# Minibinder mutations against a Hymenobacter T9SS type A sorting domain-containing protein

The target is a T9SS type A sorting domain-containing protein from Hymenobacter, possibly just one domain of it.

Target sequence: MAISVVLTGPAAHAQEPPPLAEVSVYPNPAHIRATVQVPAVAGATRATITLTDAQGTVVFEQPVSLTEAGGTAEVPLLGRTPGLYRVQVQAGDQRVARPLKVE

Starting binder: SSSENLAAYLSRLSNAEFTEARFKKLARIIRDDARNNLRQPGLSEAQKRKFRAEFRENMTILREAYRRAQQ

Folding the sequences together gives this model.
Amino acid sequence: MAISVVLTGPAAHAQEPPPLAEVSVYPNPAHIRATVQVPAVAGATRATITLTDAQGTVVFEQPVSLTEAGGTAEVPLLGRTPGLYRVQVQAGDQRVARPLKVE
Amino acid sequence: SSSENLAAYLSRLSNAEFTEARFKKLARIIRDDARNNLRQPGLSEAQKRKFRAEFRENMTILREAYRRAQQ
């Protein structure tokens, strides 16, 4: 009987690439709201979502709780001037930005 | 969800802010959102039904909020 090779578990735990590279924002373009999916970030239990308009003004800011599964936030868009916005996500020492077209 | 976001936005409008012009603008936005969603390629019939139901729900929420504001 071949005993399975057990290099199990602990030594195989992933050490990850820059996790905020996997942030996604959808739909894009958006009309009513956008969803921001934030991946897990080692050592971070919160992320900060900001929405910046075309003039560089922050018009929305919200914390989101992060677990080992990451986190999700909704960005409200009703009442905002249509145009190109930026969604910024900061968690720990990492920060990314994604374009968001509001129609 | 879009209906939760719509309801939250409407709760912040005063009766004076909820003009007929505002109602028409919001109705157009709701229709445009639904059209945008339904134009996606590859939707299943269940996904189409969900987007149409969402449209109807949003319009119901909007109409009821506007009617209450007229009282």

All structures and effects on binding described here are computer predictions, not measurements.

## T to S at position 19

What happens when the binder's T19, a loop residue with no steady target contact, becomes serine? The mutant ranks far worse than the starting design and has no reliable predicted placement on the target. Contacts do not explain this, though the missing methyl group might affect the binder's own shape.

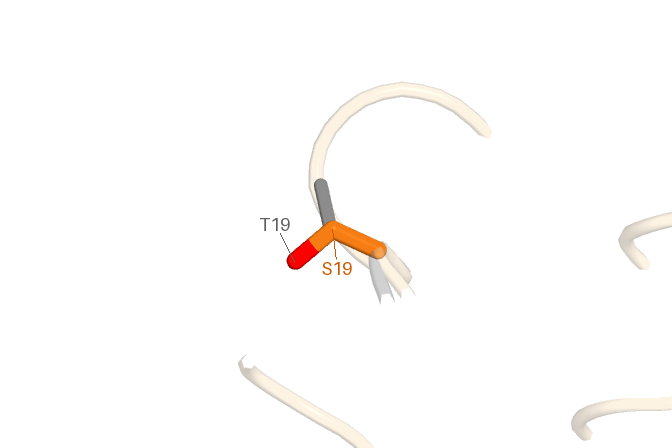
T to S at position 19, overlaid on the earlier pose, with the old side chain gray, the new one orange and no target residue (blue in close-ups) near enough to draw. Each close-up shows one of several predicted models, with close polar atoms joined by dashes; the discussion ignores those that don't recur across predictions.

## I to L at position 29

The binder's I29, in helix 2, rests against the target's L78. How does its isomer leucine fare? It ranks worse and is dropped. Leucine meets the target's H31 and I32 instead, while the binder's L26 picks up L78. In helix 1, S2 shifts from the target's I32 to R33, and N5 loses the target's R33 and E74. Moving the side-chain branch seems to unsettle the fit of both helices.

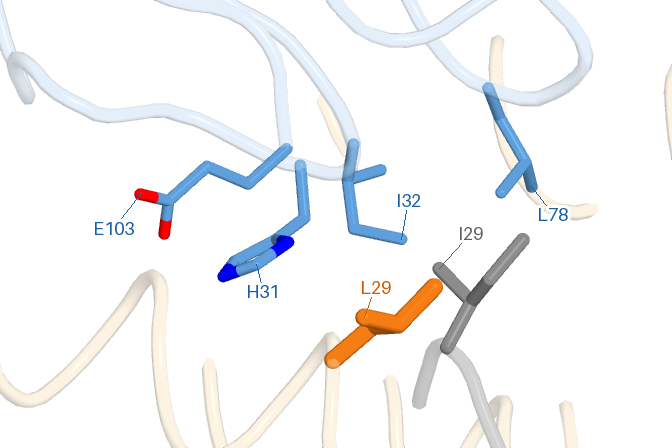
I to L at position 29, with the target's H31, I32, L78 and E103.

## S to K at position 2

Can lysine replace the binder's S2, which lies against the target's I32 at the start of helix 1? The mutant ranks far worse, with no dependable bound arrangement. A long, positive side chain may be unwelcome beside hydrophobic I32 and the target's positive R33.

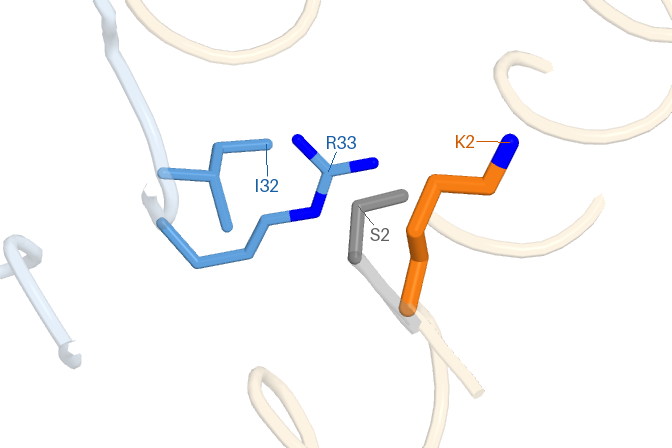
S to K at position 2, overlaid on the earlier pose, with the target's I32 and R33.

## D to Q at position 33

In helix 2, the binder's D33 contacts the target's H31 and I32. What does a longer, neutral glutamine do here? It ranks far worse, and the predicted docking becomes uncertain. This loop of the target may need aspartate's short reach, its charge or both.

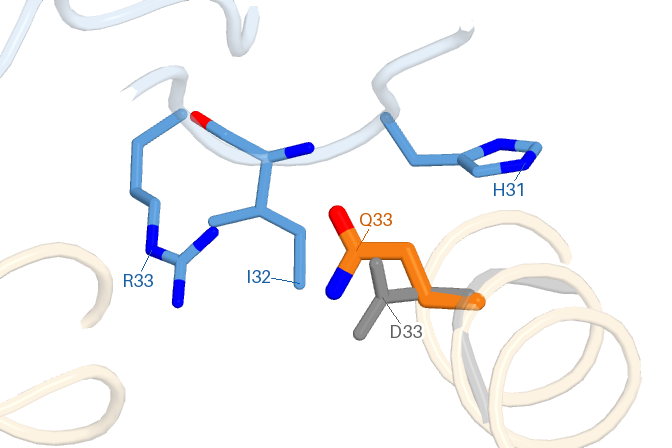
D to Q at position 33, overlaid on the earlier pose, with the target's H31, I32 and R33.

## Y to N at position 9

The binder's Y9, in helix 1, covers the target's L78 and G79. What if it becomes asparagine? The result ranks far worse, and no convincing complex forms in the model. A small polar amide probably cannot replace the broad ring on this nonpolar patch.

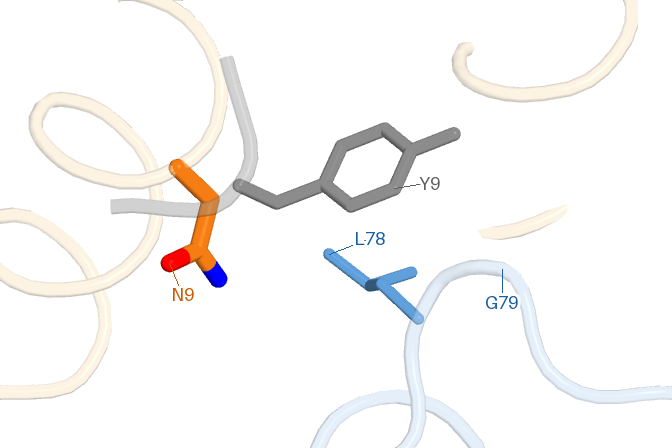
Y to N at position 9, overlaid on the earlier pose, with the target's L78 and G79.

## S to P at position 2

How does proline do in place of the binder's S2, next to the target's I32? It ranks far worse, leaving the binder's position unresolved. Proline often suits the start of a helix, but, like lysine, it is larger than serine and lacks the hydroxyl. This spot may call for a small polar residue.

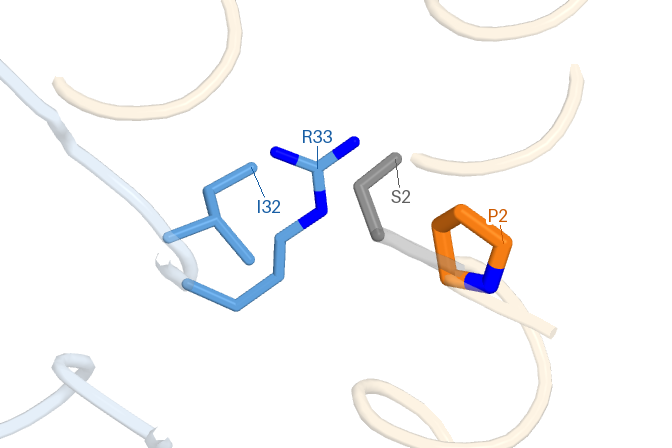
S to P at position 2, overlaid on the earlier pose, with the target's I32 and R33.

## D to H at position 32

The binder's D32, in helix 2, sits against the target's H31. What follows from making it a histidine too? The mutant ranks far worse and cannot be placed with confidence. A rigid ring may fit poorly beside H31, although the mutation also removes a negative charge.

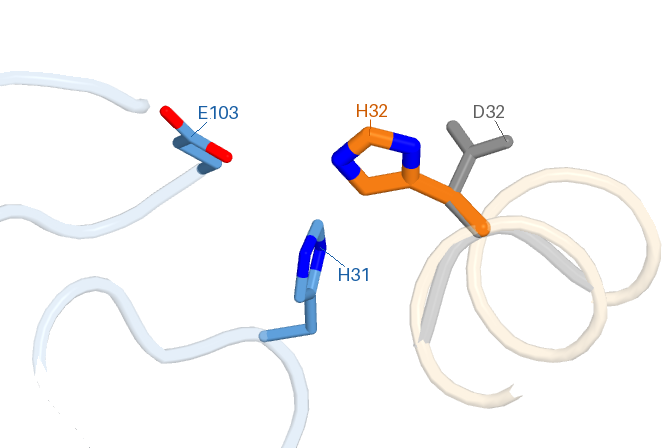
D to H at position 32, overlaid on the earlier pose, with the target's H31 and E103.

## F to L at position 18

What comes of putting leucine at the binder's F18, a loop residue with no consistent target contact? The mutant ranks better and becomes the best design so far. L18 makes no lasting contact either, so the interface offers no explanation. The smaller side chain may act through the binder's own packing.

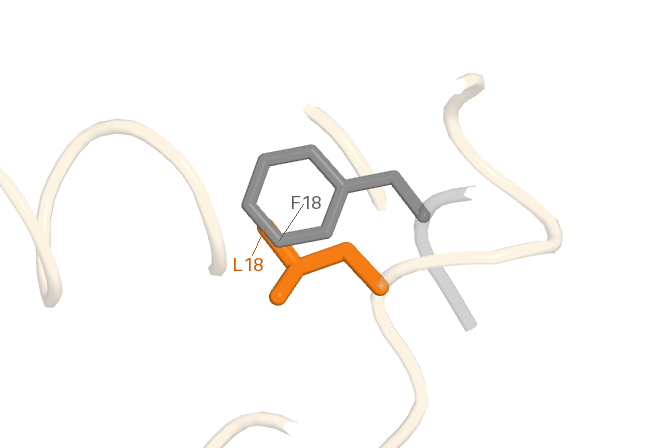
F to L at position 18, with no target residue near enough to draw.

## Y to A at position 9

What happens if the binder's Y9, lying over the target's L78 and G79, is trimmed to alanine? Against the best design so far, it ranks far worse, with no trustworthy docking. Alanine favors helices, but its methyl group presumably leaves the patch uncovered.

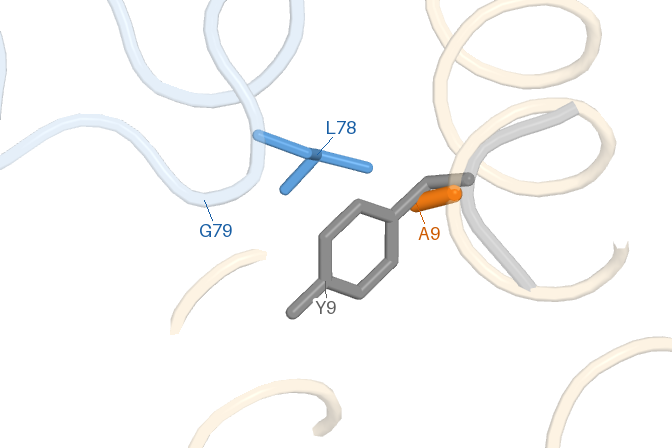
Y to A at position 9, overlaid on the earlier pose, with the target's L78 and G79.

## E to Q at position 54

The binder's E54, in helix 3, only grazes the target's R33. What is the effect of its neutral counterpart, glutamine? The mutant ranks far worse, and its predicted placement is unreliable. Because the shape changes so little, the likely cause is lost attraction to the positive R33, or to positive residues within the binder.

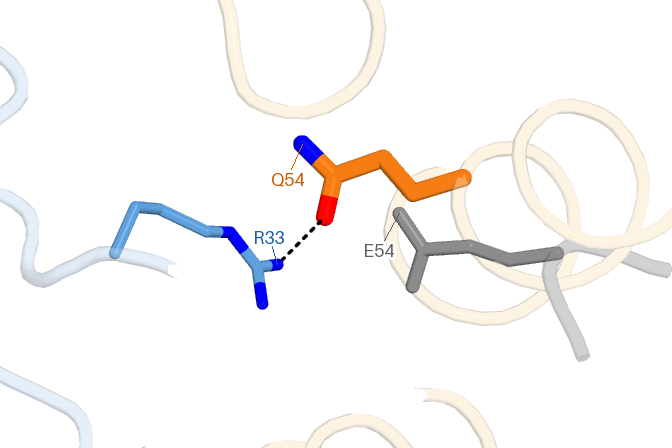
E to Q at position 54, with the target's R33.

## Y to V at position 9

Can hydrophobic valine stand in for the binder's Y9 against the target's L78 and G79? It ranks far worse, again without a credible complex. Asparagine, alanine and valine are all much smaller than tyrosine, which suggests that this position needs reach and a broad surface.

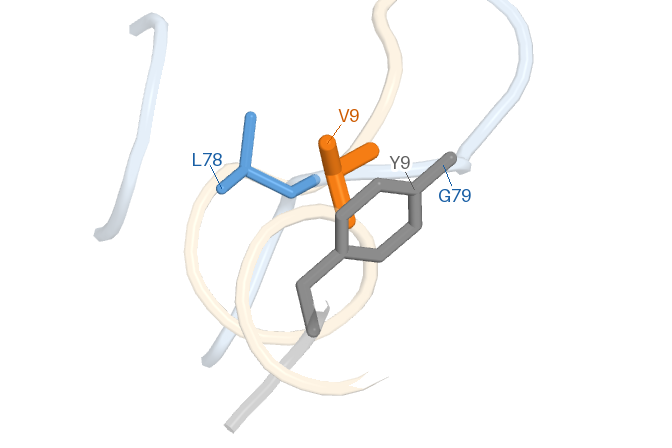
Y to V at position 9, overlaid on the earlier pose, with the target's L78 and G79.

## N to S at position 36

The binder's N36, in helix 2, touches the target's H31 and hydrogen-bonds to the backbone of the target's P29. How does the shorter serine compare? It ranks far better and is carried forward along with L18.

S36 keeps the bond to P29, forms a hydrogen bond with H31 and nestles against the target's P27. The binder's Q40 now meets the target's Y26, while the binder's I29 loses a contact it had with H31. A smaller polar group probably lets this end of the helix settle closer to the target's loop.

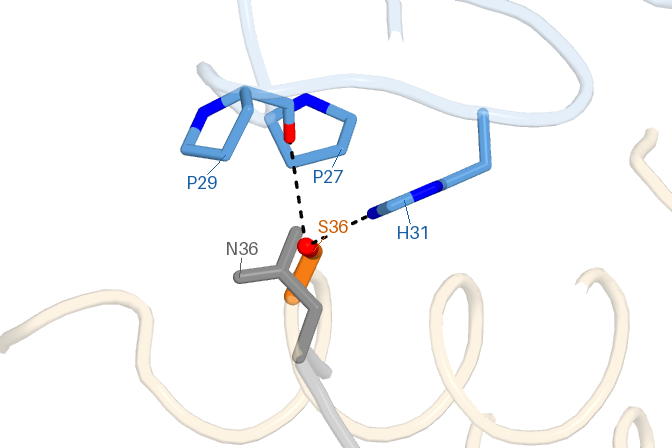
N to S at position 36, with the target's P27, P29 and H31.

## D to K at position 32

The binder's D32 now both touches the target's H31 and hydrogen-bonds to it through the backbone. What does reversing the charge with lysine do? The mutant ranks about the same and is not adopted. K32 still leans on H31 without that bond, and the binder's I29 regains contact with H31.

Negative charge therefore seems dispensable here. A flexible chain may fit where histidine's ring does not, although histidine was tried in an earlier design.

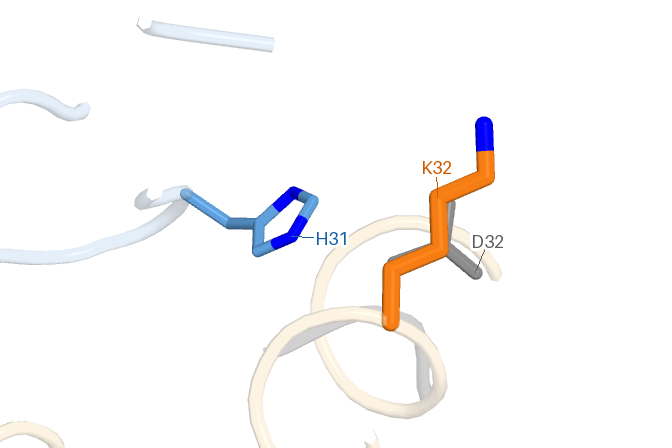
D to K at position 32, with the target's H31.

## L to F at position 6

In helix 1, the binder's L6 lightly brushes the target's I32 and L78. What if it grows into phenylalanine? The mutant ranks far worse, and the model finds no secure placement. Despite leucine's light contact, there may be too little room for a rigid ring.

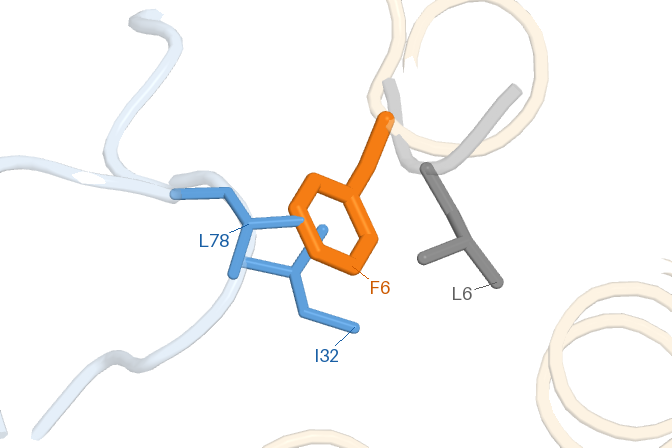
L to F at position 6, overlaid on the earlier pose, with the target's I32 and L78.

## N to V at position 5

The binder's N5, in helix 1, lies against the target's R33 and hydrogen-bonds to the target's E74. How does nonpolar valine fare? It ranks better, joining L18 and S36 in the best design so far.

V5 fits against the target's I32, R33 and P76, and the binder's D33 gains a hydrogen bond to the backbone of the target's I32. Compact hydrophobic packing appears to be worth more here than the lost bond to E74.

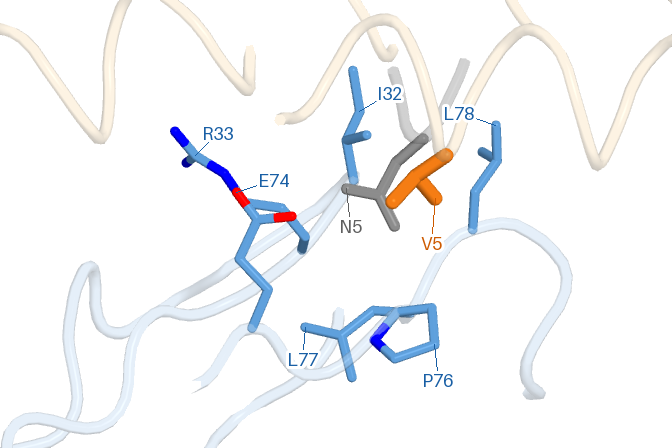
N to V at position 5, with the target's I32, R33, E74, P76, L77 and L78.

## I to W at position 29

What happens when the binder's I29, beside the target's L78, becomes tryptophan? The mutant ranks worse and is set aside. W29 touches both L78 and the target's H31, but neighboring contacts shift. The binder's D33 gains the target's P27 and A30 and a hydrogen bond to the H31 backbone. However, the binder's S2 and D33 no longer rest on the target's I32, and the binder's D32 leaves H31.

As with leucine, a new shape here seems to disturb the surrounding fit.

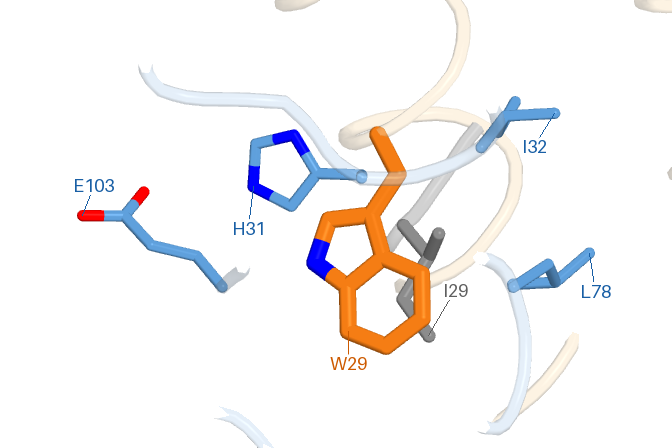
I to W at position 29, with the target's H31, I32, L78 and E103.

## V to M at position 5

The binder's V5 sits among the target's I32, R33 and P76. How does the longer methionine compare? It ranks worse, so valine stays. M5 keeps R33 and P76 but trades I32 for the target's E74. Neither asparagine nor methionine rests on I32, which suggests that this contact is part of valine's advantage.

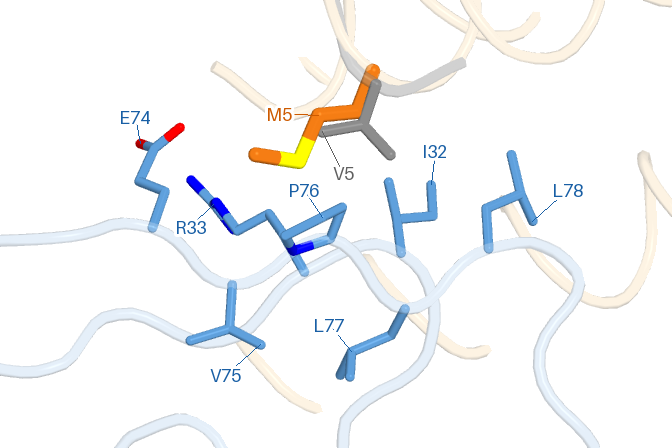
V to M at position 5, with the target's I32, R33, E74, V75, P76, L77 and L78.

## L to E at position 6

The binder's L6 now rests on the target's L78. What does glutamate do in its place? It ranks far worse, with no believable bound arrangement. Burying a charge against leucine is probably costly. Together with phenylalanine, this points to a need for both nonpolar character and moderate size.

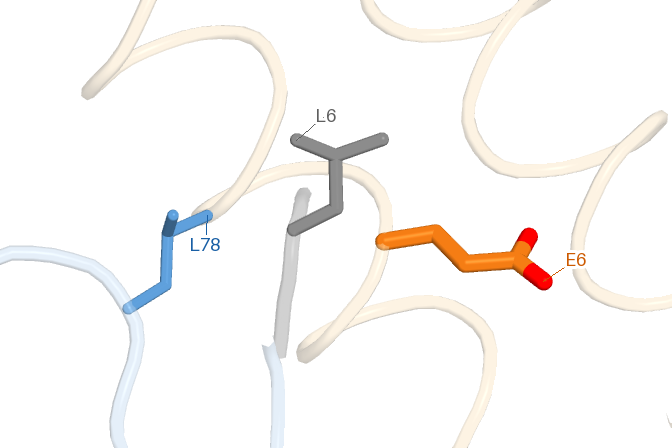
L to E at position 6, overlaid on the earlier pose, with the target's L78.

## D to A at position 33

The binder's D33 touches the target's H31 and I32 and hydrogen-bonds to the I32 backbone. What if it becomes alanine? The mutant ranks far worse, and the docking is left in doubt. Alanine has no side-chain group to make that bond. Since glutamine also fares badly, the short carboxylate itself probably matters.

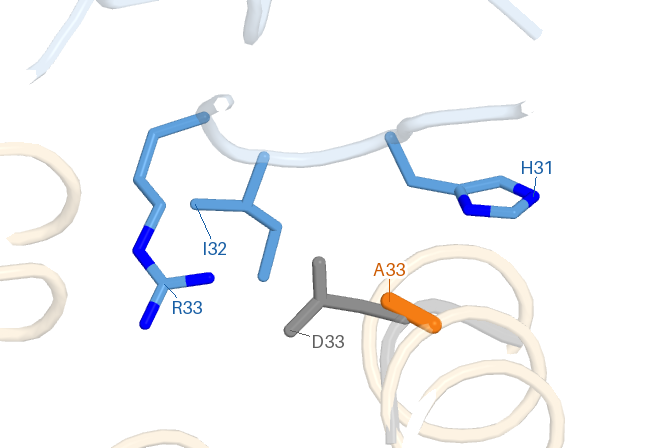
D to A at position 33, overlaid on the earlier pose, with the target's H31, I32 and R33.

## The resulting design

The best design overall carries N to V at position 5, F to L at position 18 and N to S at position 36. It ranks far better than the start, and its interface is predicted with confidence.

Final binder: SSSEVLAAYLSRLSNAELTEARFKKLARIIRDDARSNLRQPGLSEAQKRKFRAEFRENMTILREAYRRAQQ

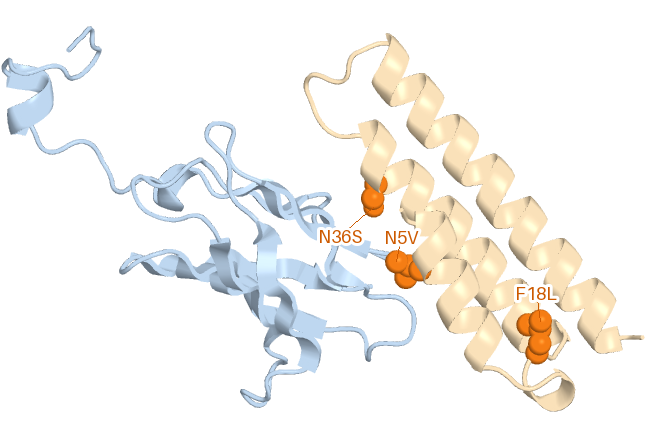
The whole final complex, with the target pale blue, the binder pale orange and the side chains that differ from the start as orange spheres.

## What this target wants from a binder

The predictions favor hydrophobic cover, closely matched in shape, over the target's I32, P76, L78 and G79. On the binder, that means compact valine at position 5, leucine at 6, a large tyrosine ring at 9 and isoleucine at 29, with a small serine at 2 along the edge.

Along the target's loop from P27 to I32, the predictions favor short polar side chains that bond to the backbone: the binder's D33 and S36. Binder position 32 accepts aspartate or lysine. An acidic residue is favored at binder position 54, where glutamate forms a salt bridge with the target's R33 in the final model. Away from the interface, the binder's L18 and T19 are preferred for reasons the contacts do not reveal.

The changes to avoid in the binder, by these predictions, are lysine or proline at position 2, a longer chain at 5, a ring or charge at 6, a small residue at 9, reshaping 29, histidine at 32 and removing the carboxylate at 33 or 54.